# Fitting a helical minibinder to a 4Fe-4S ferredoxin-type domain

The site on this 4Fe-4S ferredoxin-type domain-containing protein posed a problem of mixed chemistry. Exposed leucines and phenylalanines lay among arginines, on a surface built largely of short helices and loops. A binder had to cover nonpolar groups while leaving the nearby charges and backbone either solvated or paired.

The target sequence: MKYELIYVQEDCSGCLRCQLACSRAYAKCFQPSAARIKIETRGAEYRVAFTEDCVECGFCADNCLFGALTKRPREVAA

The starting design, a 71-residue minibinder that met the site with helices 1 and 2: GKDEELDKIFDDAGDYAKEQIKKHGKKKEIAKAVKKFDKNFMKVVDNGDQDSEKVEDIYDDLKDDVEDAVE

Predicted structure:
Amino acid sequence: MKYELIYVQEDCSGCLRCQLACSRAYAKCFQPSAARIKIETRGAEYRVAFTEDCVECGFCADNCLFGALTKRPREVAA
Amino acid sequence: GKDEELDKIFDDAGDYAKEQIKKHGKKKEIAKAVKKFDKNFMKVVDNGDQDSEKVEDIYDDLKDDVEDAVE
Repeated sequence: MKYELIYVQEDCSGCLRCQLACSRAYAKCFQPSAARIKIETRGAEYRVAFTEDCVECGFCADNCLFGALTKRPREVAA
Repeated sequence: GKDEELDKIFDDAGDYAKEQIKKHGKKKEIAKAVKKFDKNFMKVVDNGDQDSEKVEDIYDDLKDDVEDAVE
């Protein structure tokens, strides 16, 4: 199942759980540099970037505690 | 192994924080505690140290910080 990932910057705490969880899932270790999602600091704000390797699995949203990153199932094209 | 303990503590910390937010709200206060936990967790894993005793201490600190936030 693929998910549309919805990010609300105002709710993001910058905790980086999404990045840690992603790297654990796909690199088999907690390695932030290997994550397919990146939380970047931009002044006092955070932004999200996804790498080309992201498969839209939604694990990042599953690990977001604050509702900043949520998931919605993508419509599956026939 | 130490990797399994790190996985468990990471998941337990997330589950604990999520439960506390659901119970009490206090999102912003708990967010500060989780941010502190994740930054410290990152330091342990990023340096290849992966010392589960240090991570258990960090998790204890998270519990203390969250308890303070919800009281």

All structures and changes in binding described here were computed predictions, and none was measured. Each trial made one substitution in the working design, the best binder up to that point.

## Trial 1: M42→N

Binder M42, on helix 2, lay against target L16, L20 and P32. With M42→N, the modelled complex seemed just as tightly bound, and the starting sequence remained the working design. The shorter, polar asparagine reached only P32, which suggested that methionine's contacts with the leucines contributed little net stability.

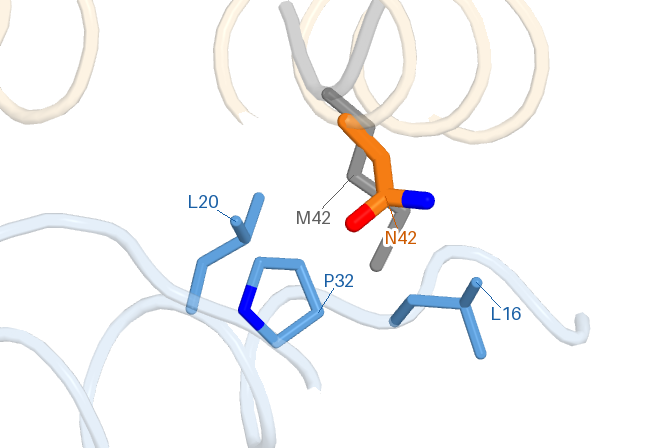
M42→N, with the old side chain in gray, the new one in orange, and target L16, L20 and P32 in blue. The close-ups each come from a single predicted structure, whose polar contacts are dashed; a bond that most other predictions lack is treated as absent in the text.

## Trial 2: D38→Y

Binder D38, on helix 2, formed a salt bridge with target R17 and a hydrogen bond to its backbone, while resting against C15, R17 and L20. Put simply, D38→Y made the binder stick more tightly in the prediction, and it entered the working design.

The tyrosine hydrogen-bonded to R17 and lay against both R17 and L20. Elsewhere, R17 lost its hydrogen bond to the backbone of binder F10 and its contact with binder V34. A carboxylate is costly to remove from water even when paired, so a ring able to cover the leucine and the arginine's aliphatic stem may have been the better bargain.

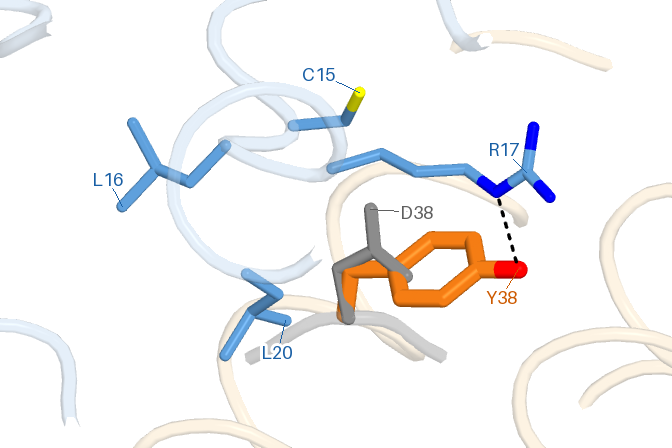
D38→Y beside target C15, L16, R17 and L20.

## Trial 3: F10→I

Binder F10 projected from helix 1 into a patch formed by target R17, L20, A21, R24 and F30. Predicted engagement of the target by the F10→I variant waned, so phenylalanine stayed. Isoleucine only grazed R17 and L20, and a new contact between binder D3 and target F30 did not make up the difference. Hydrophobicity alone was apparently insufficient without the reach and flat face of the ring.

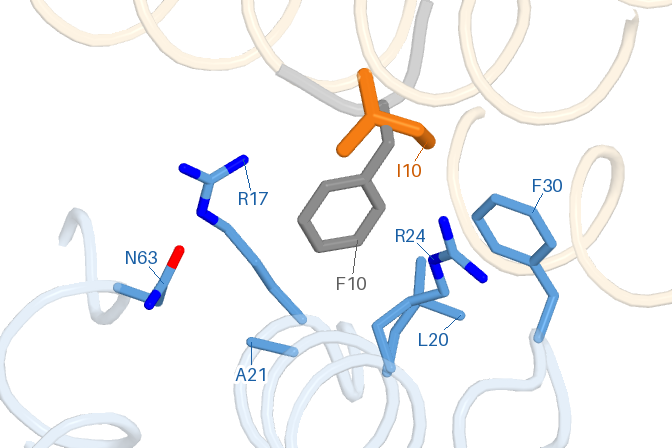
F10→I among target R17, L20, A21, R24, F30 and N63.

## Trial 4: F10→G

The same binder ring, spanning the patch from target R17 to F30, was next replaced by glycine. With F10→G, the computed complex seemed far more loosely bound, and the substitution was dropped. Only a glancing contact with R17 remained at this position, and binder K35 lost touch with target G14. Removing the side chain probably left the patch uncovered, and glycine's flexibility may also have weakened helix 1.

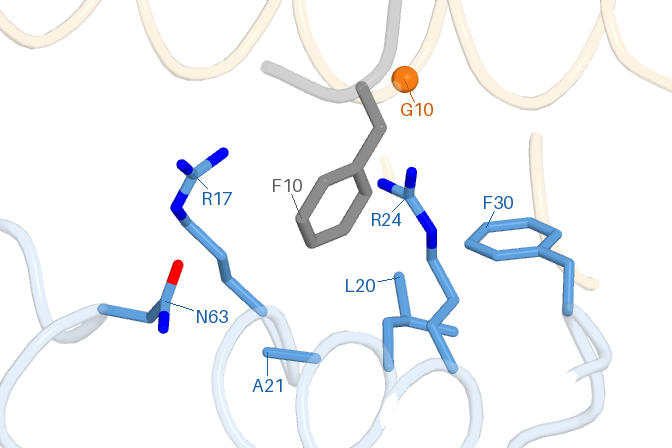
F10→G with target R17, L20, A21, R24, F30 and N63.

## Trial 5: Y38→N

Binder Y38 hydrogen-bonded to target R17 and covered parts of R17 and L20. Y38→N was predicted to make the binder stick less tightly, and tyrosine was retained. Asparagine touched L20 and hydrogen-bonded to the backbone of target C15. The backbone of binder F10 also regained its bond to R17, and binder V34 met target L65. Like aspartate before it, this small polar residue fared worse than tyrosine despite finding partners, pointing to a preference for nonpolar bulk.

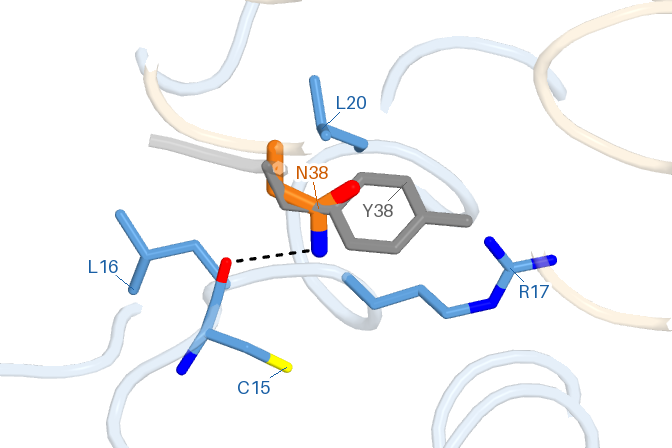
Y38→N next to target C15, L16, R17 and L20.

## Trial 6: G14→S

The binder's G14, on helix 1, made only marginal contact with target R17 and L65. Modelled engagement weakened in the G14→S variant, so glycine was kept. Serine pressed against both residues and hydrogen-bonded to R17, as did the backbone of binder F10. These added contacts did not explain the loss. Perhaps the helix passed too close to the target to accommodate a side chain, or the hydroxyl was costly to bury.

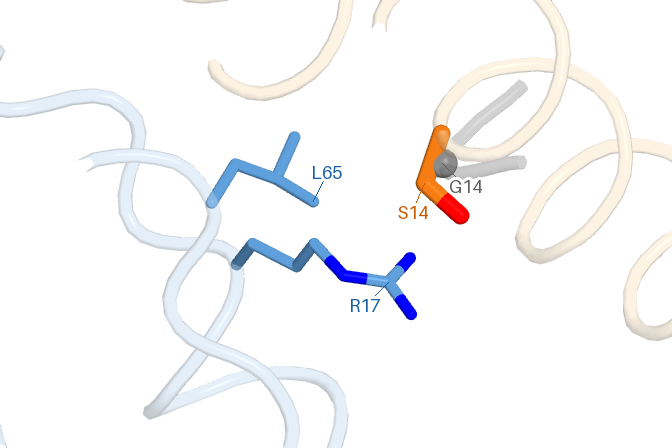
Binder G14→S near target R17 and L65.

## Trial 7: L6→I

Binder L6, early in helix 1, leaned on target F30. With L6→I, the predicted complex seemed just as tightly bound, and the working design did not change. Isoleucine met the same ring, suggesting that this contact was indifferent to where the side chain branched.

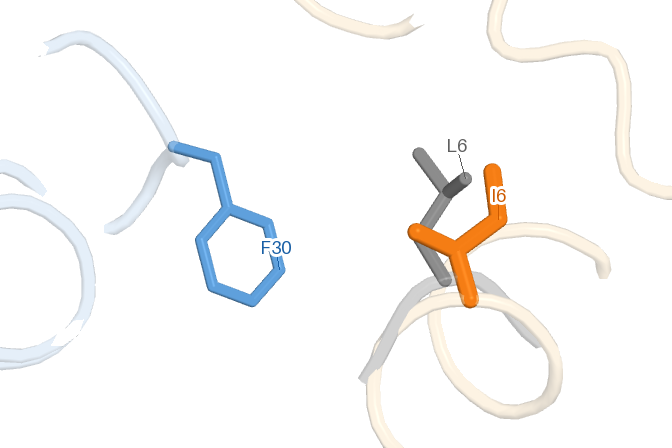
L6→I beside target F30.

## Trial 8: D7→S

Binder D7, on helix 1, formed a salt bridge with target R24. D7→S left the binder sticking just as before in the prediction, and it was not carried forward. Serine hydrogen-bonded to R24 through both its side chain and its backbone. Neutral polar contacts may have replaced the ion pair adequately, or the pair may have been worth little to begin with.

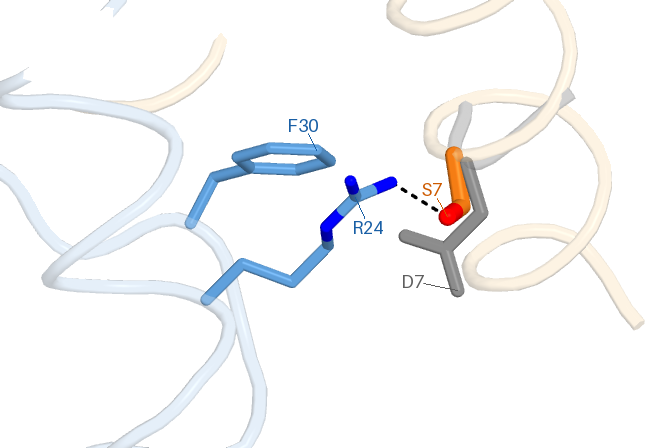
D7→S with target R24 and F30.

## Trial 9: F10→P

Proline was tried in place of binder F10, whose ring contacted target R17, L20, A21, R24 and F30. Computed engagement by the F10→P variant fell sharply, and phenylalanine stayed. Proline touched L20 and made a hydrogen bond through its backbone to R17, while the backbone of binder D7 gained one to R24. Most of the ring's coverage was gone, and proline, lacking an amide hydrogen, probably strained the helix as well.

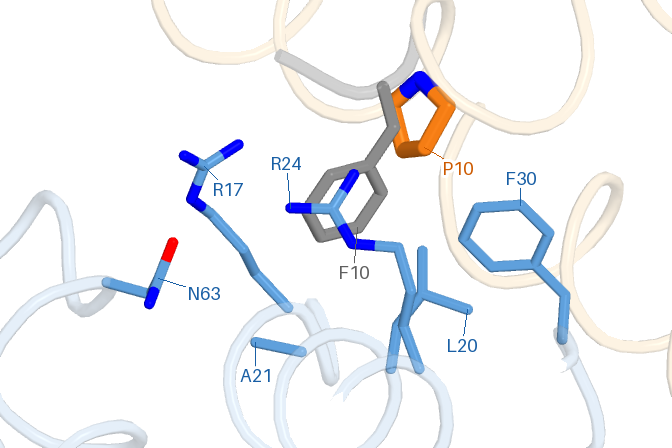
F10→P among target R17, L20, A21, R24, F30 and N63.

## Trial 10: I21→V

Binder I21, late in helix 1, rested on target F66. With I21→V, the modelled complex seemed no more or less tightly bound, so isoleucine remained. Valine still reached F66, and the extra carbon of isoleucine therefore appeared dispensable.

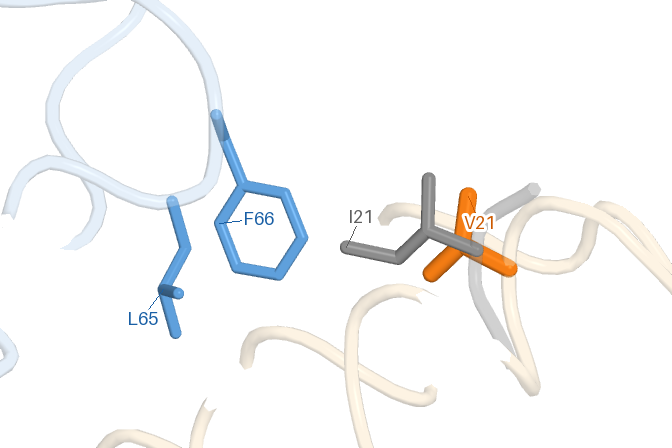
I21→V near target L65 and F66.

## Trial 11: K35→V

Binder K35, on helix 2, ran along the target's loop residues G14 and C15 and hydrogen-bonded to target Y46. K35→V was predicted to leave the binder sticking as before, and it was not adopted. Valine lost the hydrogen bond and sat against target S13 and C15. Contact with the loop may have sufficed, since a hydrogen bond from a flexible lysine often gains little over one to water.

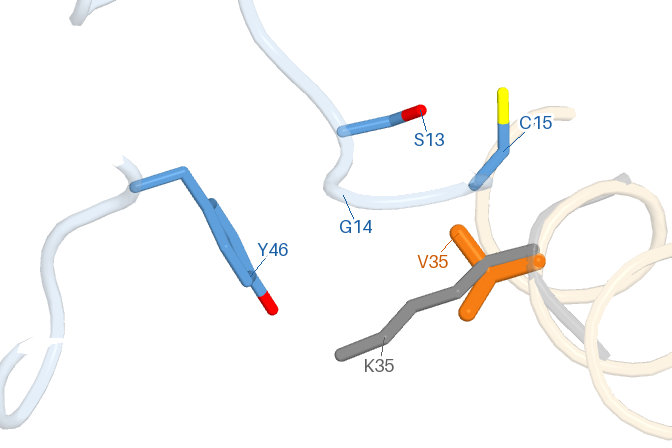
K35→V with target S13, G14, C15 and Y46.

## Trial 12: Y38→I

Isoleucine replaced binder Y38, which lay on target R17 and L20 and hydrogen-bonded to the arginine. Predicted engagement by the Y38→I variant persisted essentially unchanged, and tyrosine kept its place.

Isoleucine contacted target C15, R17 and L20 without that hydrogen bond. The backbone of binder F10 bonded to R17 again, binder V34 gained target L65, and binder K27 lost its packing against target F66. Isoleucine matched tyrosine where aspartate and asparagine had fallen short, so the likely requirement was nonpolar surface, aromatic or not.

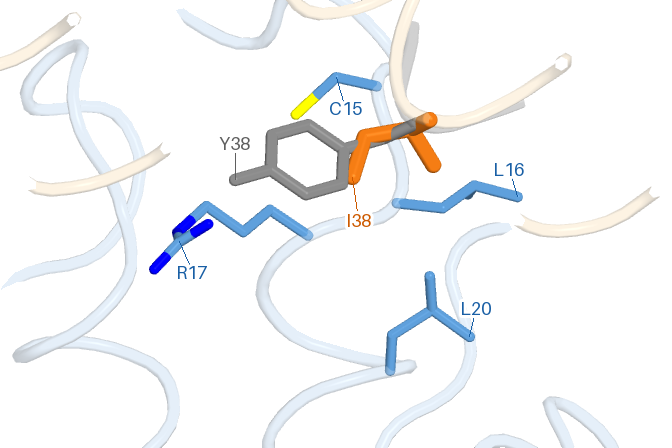
Y38→I beside target C15, L16, R17 and L20.

## Trial 13: A31→K

Binder A31, on helix 2, touched target F66. With A31→K, the computed complex seemed about as tightly bound, and alanine was retained. Lysine preserved the F66 contact, reached target S13 and hydrogen-bonded to the backbone of target D11. There was evidently room for a long side chain, although the cost of ordering it may have cancelled any gain.

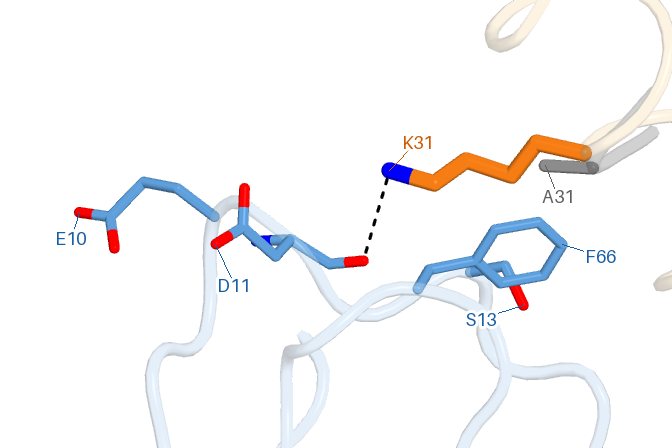
A31→K with target E10, D11, S13 and F66.

## Trial 14: L6→A

Binder L6, resting against target F30, was trimmed to a methyl group. In the model, L6→A left the binder sticking just as before, and the working design kept leucine. Alanine scarcely reached F30. Together with the isoleucine result, this suggested that position 6 supplied little binding energy.

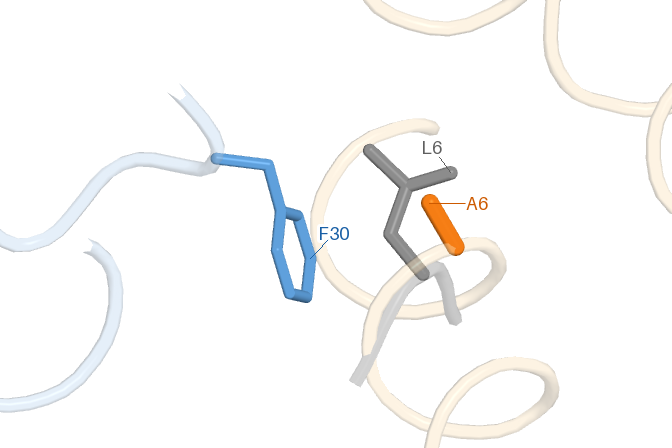
L6→A near target F30.

## Trial 15: K18→W

Binder K18, on helix 1, lay against target L65. Modelled engagement by the K18→W variant held steady, and the substitution was set aside. Tryptophan contacted the same leucine, and the backbone of binder F10 recovered its hydrogen bond to target R17. The indole found no further partner, so it probably offered L65 little beyond what lysine's methylenes had provided.

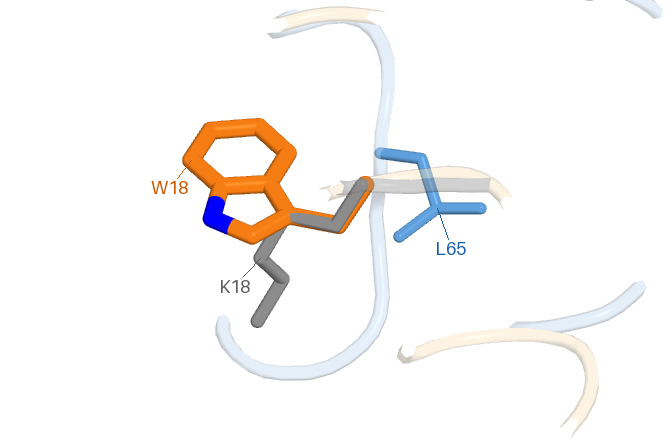
K18→W beside target L65.

## Trial 16: F10→Y

This substitution added a hydroxyl to binder F10, the ring lying among target R17, L20, A21, R24 and F30. With F10→Y, the predicted complex seemed just as tightly bound, and phenylalanine remained. Tyrosine kept all those contacts and added hydrogen bonds to target N63 and the backbone of R17. Set against isoleucine, glycine and proline, it implied that the aromatic ring was what mattered, with the new bonds perhaps only repaying the hydroxyl's lost hydration.

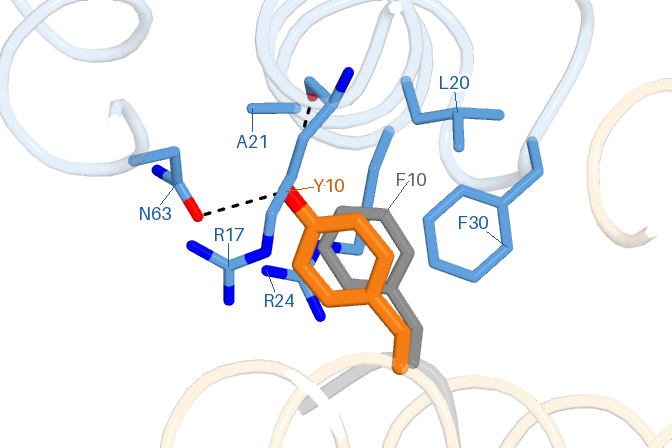
F10→Y among target R17, L20, A21, R24, F30 and N63.

## Trial 17: D11→Y

The binder's D11, on helix 1, formed a salt bridge with target R24. D11→Y was predicted to make the binder stick more tightly, and it joined Y38 in the working design. The tyrosine gave up the salt bridge and merely brushed target R17, A21, F59 and N63, so the contacts offered no clear explanation. Loose cover of that surface might have helped, as might removing a charge when binder D7 already paired with R24.

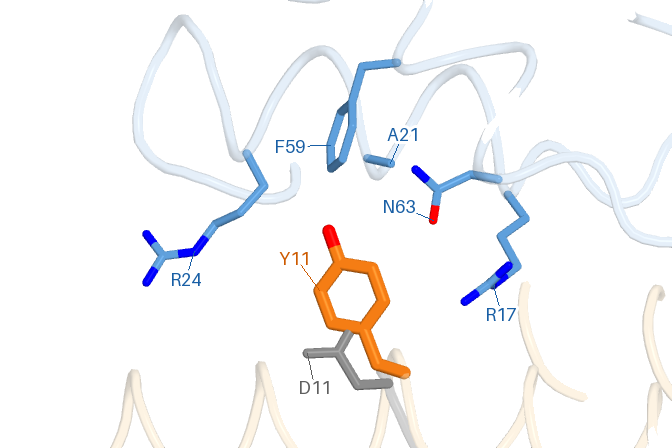
Binder D11→Y with target R17, A21, R24, F59 and N63.

## Trial 18: M42→F

Binder M42 still lay against target L16, L20 and P32. Computed engagement by the M42→F variant waned, and methionine stayed. Phenylalanine touched the same residues. Elsewhere, binder L6, K18 and F41 gained contacts with target F30, L65 and L20, respectively, while binder V34 lost target C15. Since the smaller asparagine had been tolerated in the starting design, the rigid ring may have been too bulky here and shifted the seating of helix 2.

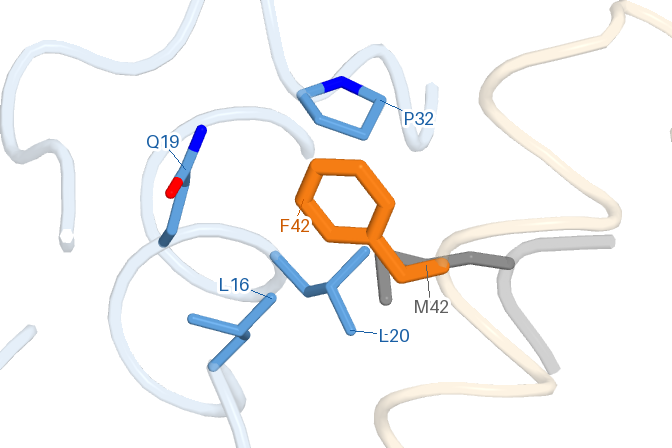
M42→F beside target L16, Q19, L20 and P32.

## Trial 19: D46→K

Binder D46, on helix 2, had only a faint contact with target Q31. The charge reversal D46→K made the binder stick more tightly in the prediction, and it was carried forward. Lysine found no lasting partner on the target, although binder L6 gained contact with target F30. Direct contacts did not account for the improvement. A change in long-range electrostatics or in the stability of this acid-rich binder was possible, but untested.

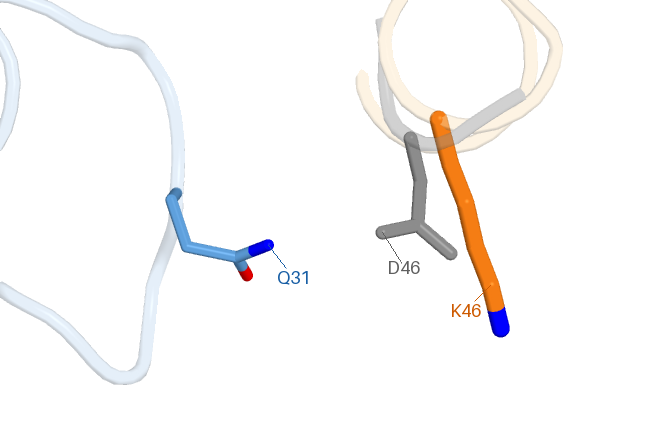
D46→K near target Q31.

## The final design: D11→Y/D38→Y/D46→K

The best design carried D11→Y/D38→Y/D46→K. It was predicted to bind far better than the starting design, and its interface was modelled with confidence.

Its sequence: GKDEELDKIFYDAGDYAKEQIKKHGKKKEIAKAVKKFYKNFMKVVKNGDQDSEKVEDIYDDLKDDVEDAVE

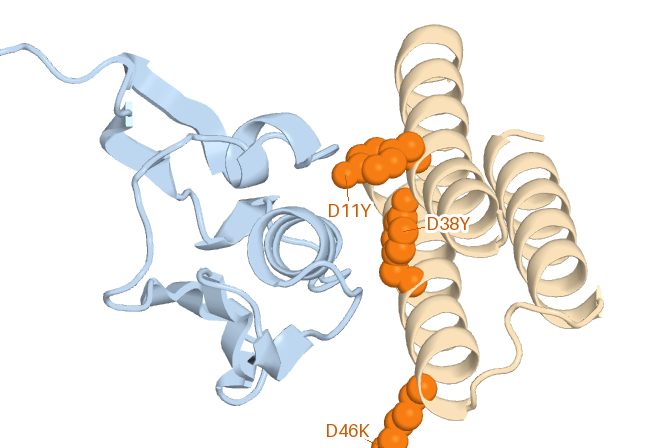
The whole final complex, with the target in pale blue, the binder in pale orange and the side chains of D11→Y/D38→Y/D46→K as orange spheres.

## What this target wants from a binder

Above all, the predictions favored nonpolar cover around target R17 and L20. Binder position 10 needed an aromatic ring, phenylalanine or tyrosine, that also reached target A21 and F30. Position 38 did best with a substantial, largely nonpolar side chain, either tyrosine or isoleucine. Tyrosine at 11 and lysine at 46 were each preferred to aspartate, for less certain reasons.

Around that center, binder I21, K27, A31 and V34 met target F66, while binder L6, F41 and V45 met target F30. Binder K35 lay along the target's G14 and C15, binder D7 paired with target R24, and binder K28 bonded to the backbone of target E10. Binder positions 6, 7, 18, 21, 31 and 35 tolerated the substitutions tried, whereas 27, 28, 34, 41 and 45 were never varied.

The predictions argued against losing the ring at binder position 10, especially to glycine or proline, and against small polar residues at 38, serine in place of glycine at 14, and phenylalanine at 42. Extra hydrogen bonds were no reliable guide to tighter predicted binding, and a salt bridge to a target arginine was not always worth keeping.